# A nanobody against an HxlR family regulator

The target is an HxlR family transcriptional regulator from Bacteroidota. Its binding site is largely helical, with a hydrophobic patch, a short loop and several charged side chains.

Target sequence: MPVVIACRQNMIAIQDTLDVISGKWRIPIIVCLTMRPELSFTELKEELVYISAKVLSAELRFMEENNLVSREVKKTTTLTVKYSLTAYGRTLERLLFSLMDWGLTHRVQITGKQALEVSNEDYINALRANLPPVVPGIV

Starting nanobody, 116 residues: QVQLQESGGGLVQAGGSLRLSCAASGNTSSINAYGWYRQAPGKEREFVAGINIFGTGYADSVKGRFTISRDNAKNTVYLQMNSLKPEDTAVYYCAAGEGWSGLDYWGQGTQVTVSS

The predicted pose of the binder on its target:
């Protein structure tokens, strides 16, 4: 296979990833769902200040169709719909951690030493020490 | 293997405070999330508070009254419970997740009773 064809296929895989996580609200929705095991539509809308109901509904439908979020109807005294990450959706947490880690490093590199004050810094540093080595790509 | 042990429960008057502790032991280096859950008699177990790499999350019923925090040096997670109400009466469970797969480990629970 020519190098051009192999490079194009790898770029398609990266683009598929970006299609899933890109946009103003996709990552914030995923993060909310990592922090609480399940959330109603109203609870999500309240956590994501300024998101419209129309946009949130479209985002949740997209994520459900891609098996990232599950939607469950709770049959208690009232009908309540809850959203949660699927097991597959949780695999995005590692990707988001890598993006955040690179971004924190990049900000220091650009600003010269002005690190952001982040929650759970000691925990983040422990996870950095335990990240697996980079696996070579397809050749 | 990770084992979780809750402590700090007990009887307290309404308006009072308690601090729950959850000590983690075993292979804790890959734990990336902790949570507190509670179960009142005859009710489903419900989420109370959680902490992960992105921050903290709280059930609406406890926001502003409860605070989750973590001490990495002691491998311990805390739940500071202020302005306690009779409705907070429950068995409180600690849970923890390894890797990126959710909460796999659970403690035995500690009883919290809030009297009026």

All structures and outcomes here are computed predictions, not laboratory measurements. Numbering runs sequentially along each chain and follows no antibody scheme. Each mutant is made from, and compared with, the best design so far, called the baseline.

At the start, the binder's CDR1 lies against target Tyr123, Leu127 and Asn130. In CDR2, Asn52 hydrogen bonds to target Thr34, and Phe54 rests on target Val31, Thr34 and Leu96. CDR3 makes contact through Trp100, while framework residues meet target Arg36, Pro37 and Glu47.

## CDR1 and CDR2 around target Phe97 and Tyr123

Introduce Ile53Arg/Gly57Ser into CDR2 and predicted binding declines. In the baseline, Ile53 sits against target Phe97, Tyr123 and Leu127, and Gly57 grazes target Met35 and Arg36. The mutant has no reliable pose. A charge among those hydrophobic side chains may be costly, as may a side chain at position 57, but the two effects cannot be separated.

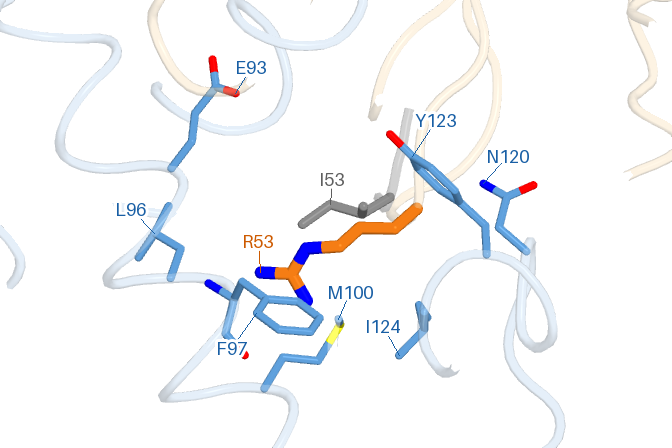
Ile53Arg overlaid on the baseline pose, with the old side chain gray, the new one orange, and target residues including Phe97, Met100 and Tyr123 blue. Each close-up shows one of several predicted models, with close polar atoms joined by dashes; the text counts only contacts that most of the models share.

Bearing Asn32Lys in CDR1, the binder is predicted to hold the target less strongly. Asn32 makes a backbone hydrogen bond to target Tyr123 and touches target Leu127, whereas the lysine mutant cannot be placed with confidence. A long, charged side chain plausibly fits poorly beside that leucine.

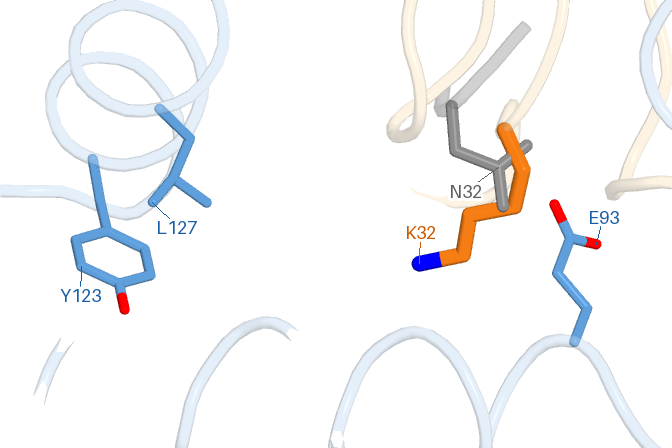
Asn32Lys with target Glu93, Tyr123 and Leu127.

In the modelled complex, Ile53Arg/Ser101Lys/Gly102Asp binds about as favorably as the baseline. Arg53 keeps contact with target Phe97 and trades target Tyr123 and Leu127 for Met100 and a salt bridge to Asp101. Two CDR3 positions that had no steady partner now engage: Lys101 hydrogen bonds to target Ser84, and Asp102 pairs with target Arg90.

The pose shifts, bringing binder Phe54 onto target Phe97 and binder Trp100 onto target Thr34 and Met35. Meanwhile, binder Asn32, Asn52 and Arg70 lose contacts with target Leu127, Asn120 and Tyr123, respectively. Gains and losses appear to cancel, and the starting design remains the baseline.

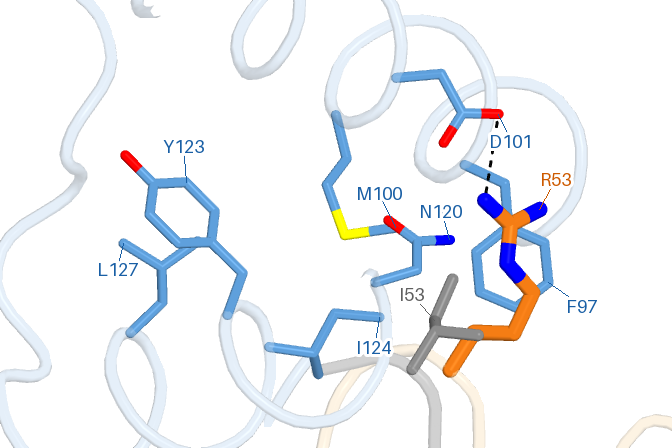
Ile53Arg with target Phe97, Met100, Asp101 and Tyr123.

Binding-wise, Ile53Arg/Ser101Lys is predicted to be impaired. It gives up the hydrophobic Ile53, and no dependable pose shows a partner for either new charge. This mutant differs from the previous one only in lacking Asp102, which suggests that the bridge to target Arg90 helps hold the shifted arrangement together.

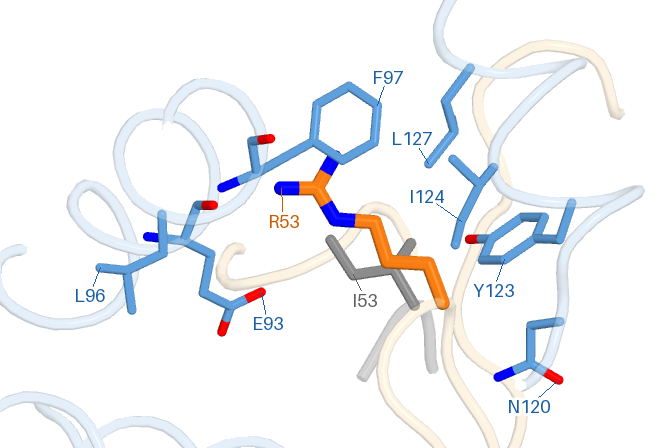
Ile53Arg overlaid on the baseline pose, with target Glu93, Phe97 and Tyr123.

## CDR3 beside target Glu93 and Arg94

As a variant of the baseline, Ile53Arg/Trp100Ile/Ser101Lys is a weaker predicted binder. Binder Trp100 spreads its ring across target Glu93, Arg94 and Phe97, and binder Ile53 also touches that phenylalanine. Replacing both may remove too much packing, although the uncertain pose leaves each mutation's share unknown.

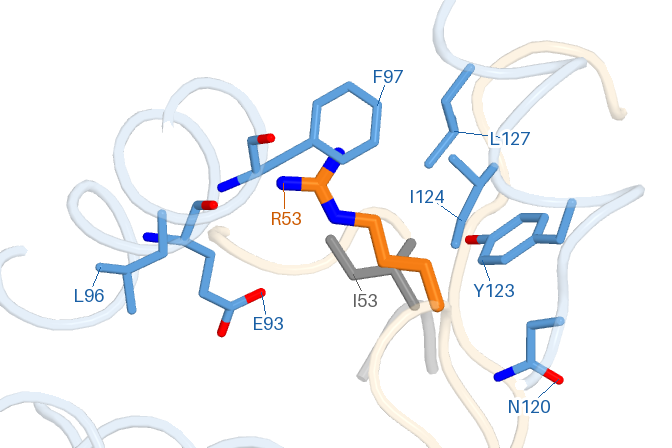
Ile53Arg overlaid on the baseline pose, with target Leu96, Phe97 and Leu127.

Note on Trp100Ile alone: computed binding goes down. Without the tryptophan, the binder has no well-defined placement. In this background, the smaller isoleucine probably cannot cover the stretch of target helix that the ring does.

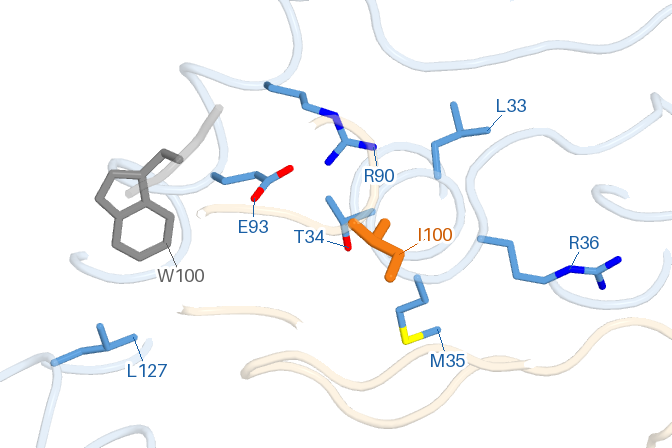
Trp100Ile overlaid on the baseline pose, with target Thr34, Met35, Arg90 and Glu93.

## CDR1 and CDR2 from target Met35 to Tyr123

Introduce Tyr58Arg/Ser101Lys and the result is a decline in predicted binding. Binder Tyr58 makes a backbone hydrogen bond to target Arg36, and binder Ser101 has no lasting contact. Arginine could in principle keep that bond, and with no trustworthy pose for the mutant, the contacts do not explain the loss.

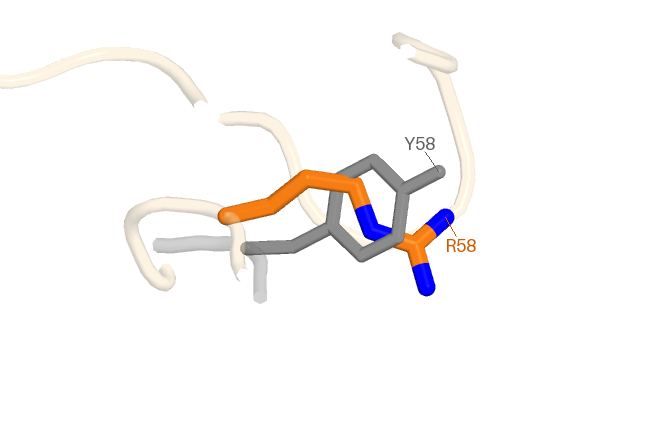
Tyr58Arg, with no target residue near enough to draw.

Bearing Asn32Arg/Thr56Ser/Tyr58Phe, the binder is expected to bind less strongly. The CDR2 changes are conservative: Thr56 only brushes target Met35, and Tyr58 bonds through the backbone. Arg32 repeats the long positive side chain tried beside target Tyr123 and Leu127, and again no clear pose emerges. That makes it a suspect, though it is not isolated here.

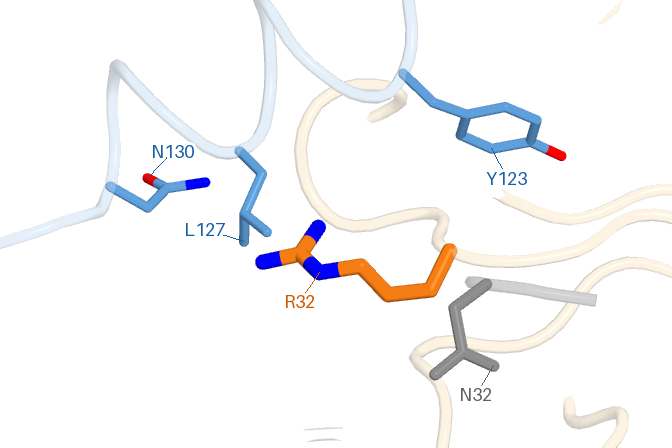
Asn32Arg with target Tyr123, Leu127 and Asn130.

In the modelled complex, Ala33Arg/Phe54Pro/Tyr58Phe binds less favorably than the baseline. Its placement is unresolved, and there are several possible causes. Proline removes the ring that covers target Val31, Thr34 and Leu96 and constrains the CDR2 backbone. Arginine adds bulk where binder Ala33 makes a backbone hydrogen bond to target Tyr123.

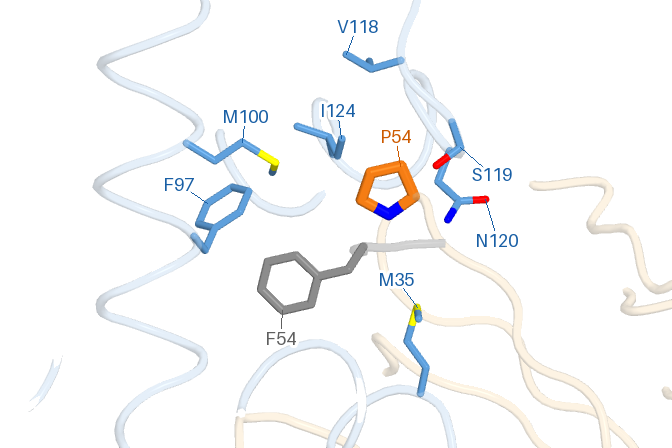
Phe54Pro overlaid on the baseline pose, with target Met35, Phe97 and Met100.

Binding-wise, Gly55Thr is computed to be impaired. Binder Gly55 lies just within reach of target Met35, Ser119 and Asn120, and the mutant finds no convincing pose. A branched side chain may crowd this spot, or CDR2 may need a backbone shape that glycine adopts more easily. The baseline is still the starting design.

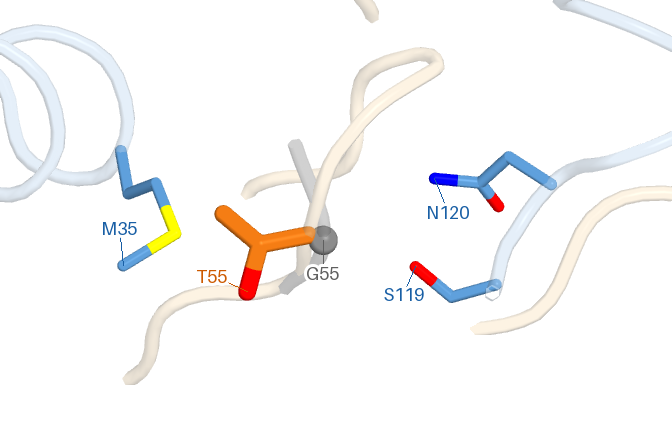
Gly55Thr overlaid on the baseline pose, with target Met35, Ser119 and Asn120.

## CDR3 between target Pro37 and Arg90

As a variant of the baseline, Gly99Ser/Trp100Ile/Ser101Lys is a stronger predicted binder. The pose shifts: where Trp100 lay on target Glu93, Arg94 and Phe97, Ile100 nestles against target Thr34, Met35, Arg36 and Pro37. Its two neighbors, previously without steady contacts, join the interface. Ser99 touches and hydrogen bonds to target Arg90, and Lys101 lies along target Ser84 and Arg90. Binder Asn32, Asn52 and Arg70 again let go of target Leu127, Asn120 and Tyr123.

Trp100Ile is unfavorable alone, so its value seems to depend on the surrounding loop, and no single mutation can take the credit. All three are carried forward.

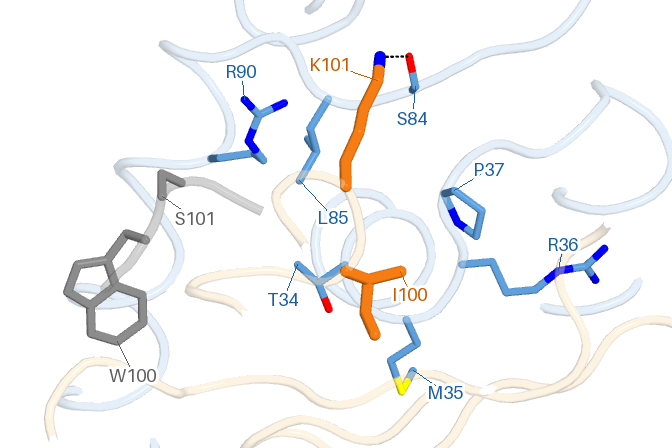
Trp100Ile and Ser101Lys, with the old binder overlaid on the new pose beside target Thr34 to Pro37, Ser84 and Arg90.

Note on Gly102Asp: predicted binding goes up. The glycine has no steady partner, whereas the aspartate forms a salt bridge with target Arg90. Binder Lys101 also gains contact with target Pro37, while binder Ser99 loses its hydrogen bond to target Arg90. The gain belongs to this one mutation, probably because a carboxylate complements the arginine's positive charge better than a neutral hydrogen bond does. Asp102 joins the baseline.

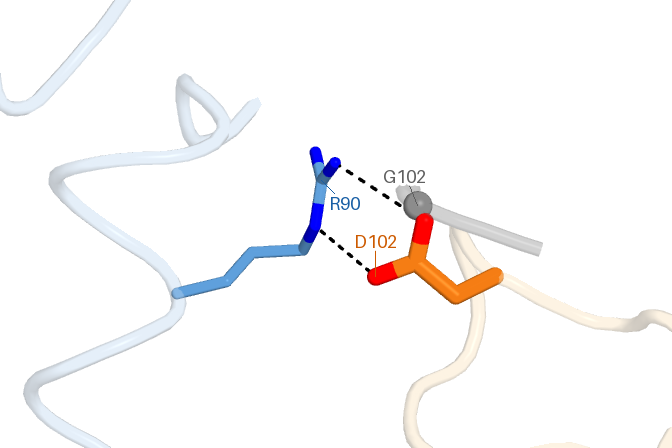
Gly102Asp with target Arg90.

## CDR2 and CDR3 across target Thr34, Arg36 and Phe97

Introduce Ile53Arg/Tyr58Arg and what you get is an improvement in predicted binding. In this baseline, Ile53 touches target Phe97, Met100 and Leu127. Arg53 keeps the first two and adds a salt bridge to target Asp101. Arginine suits such a patch edge, since its hydrocarbon stem can pack while its tip reaches an acid. The pose shifts, adding contacts from binder Asn32 to target Phe97 and from binder Phe54 to target Thr34. Arg58 simply retains the backbone bond to target Arg36.

The contacts point toward position 53, but neither mutation is tested alone. Both appear in earlier, weaker mutants, so they may rely on the remodelled CDR3. Both are carried forward.

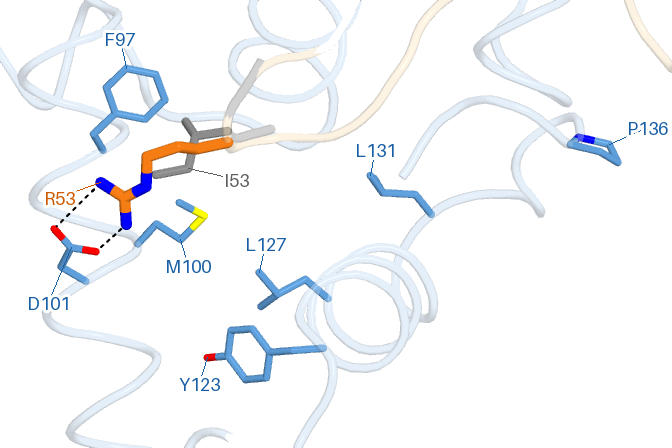
Ile53Arg with target Phe97, Met100, Asp101 and Leu127.

Bearing Asn52Leu/Ile100His, the binder is predicted to bind far less strongly. Binder Asn52 hydrogen bonds to both the backbone and side chain of target Thr34, which a leucine side chain cannot do. Histidine puts a polar ring where binder Ile100 fits against target Thr34 through Pro37. No reliable pose remains, perhaps because both mutations disturb the same short target segment.

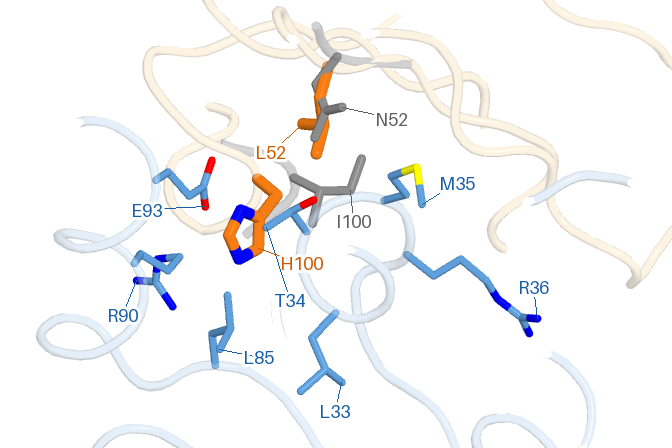
Ile100His and Asn52Leu overlaid on the baseline pose, with target Leu33, Thr34, Met35 and Arg36.

In the modelled complex, Arg58Asp/Ile100Leu binds far less favorably than the baseline. Asp58 preserves the backbone bond to target Arg36. Leu100 still touches target Met35 and Arg36 but loses Thr34 and Pro37, suggesting that isoleucine's branching fits better. The charge reversal at binder position 58 may also matter, since these modest contact changes do not fully explain so large a drop.

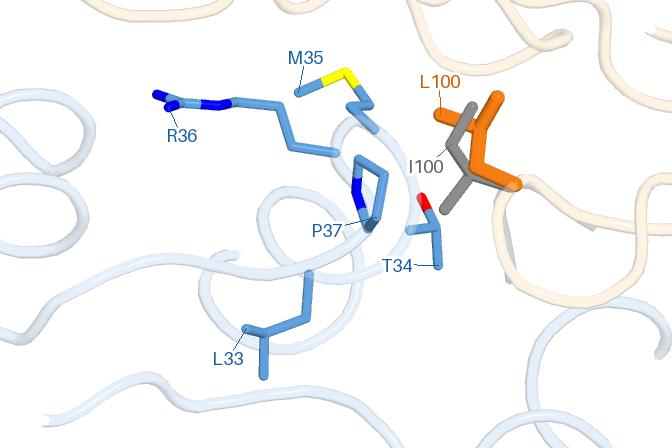
Ile100Leu with target Leu33 through Pro37.

Binding-wise, Gly57Ala/Asp102Gln is predicted to be impaired. Ala57 turns glycine's glancing contact with target Met35 and Arg36 into fuller packing. Gln102, however, loses both the packing and the salt bridge that aspartate makes with target Arg90. The lost charge pair is the likelier cause, given the earlier result for Gly102Asp, though a cost from alanine cannot be excluded.

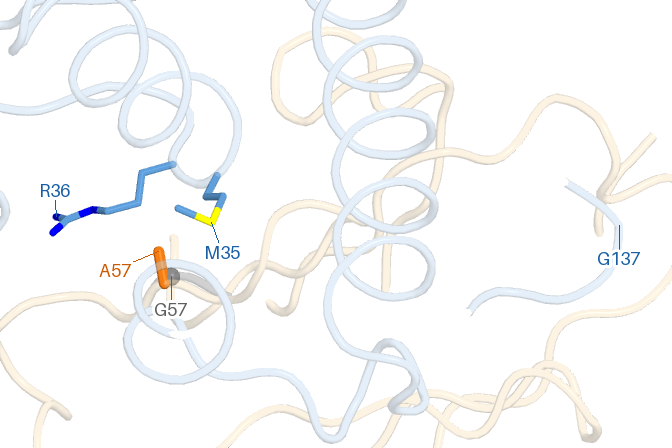
Gly57Ala with target Met35, Arg36 and Gly137.

## The whole interface

The best design is Ile53Arg/Tyr58Arg/Gly99Ser/Trp100Ile/Ser101Lys/Gly102Asp. Its predicted binding is far better than that of the starting nanobody, and its interface is modelled with confidence.

Final sequence: QVQLQESGGGLVQAGGSLRLSCAASGNTSSINAYGWYRQAPGKEREFVAGINRFGTGRADSVKGRFTISRDNAKNTVYLQMNSLKPEDTAVYYCAAGESIKDLDYWGQGTQVTVSS

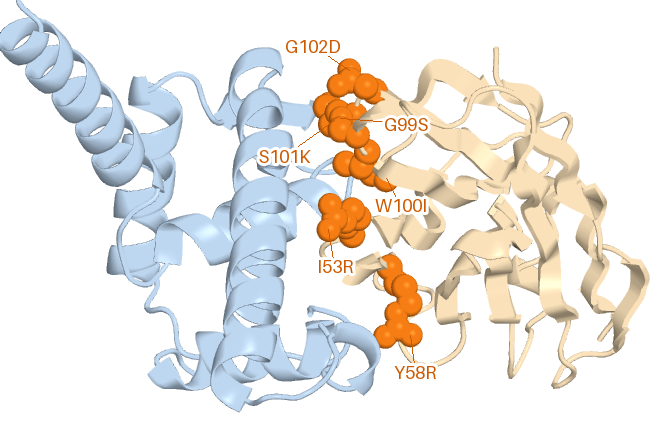
The final complex, with the target pale blue, the binder pale orange, and side chains that differ from the start as orange spheres.

In CDR2, the predictions favor a hydrogen-bonding Asn52 against target Thr34 and an aromatic Phe54 on the patch formed by target Val31, Thr34, Leu96, Phe97 and Met100. With the new CDR3 in place, they favor Arg53 reaching from that patch to target Asp101. Binder position 58 bonds through the backbone, so its side-chain preference is less clear.

In CDR3, they favor a branched, hydrophobic Ile100 against target Thr34 through Pro37, together with Ser99, which again hydrogen bonds to target Arg90 in the final model, and the long Lys101 on target Pro37, Ser84 and Arg90. The best-isolated preference is for acidic Asp102 opposite target Arg90. The framework contributes contacts that no mutant tests: Phe47 on target Arg36 and Pro37, and salt bridges from Asp60 and Lys63 to target Arg36 and Glu47, respectively.

In the starting background, the predictions disfavor binder Lys32, Thr55, and Ile100 introduced alone. They also disfavor combinations that remove binder Asn52, Phe54 or Asp102, or replace Ile100 once it is established. Overall, they favor packing on the target's hydrophobic patch and loop, flanked by complementary charges, with CDR2 and CDR3 chosen together.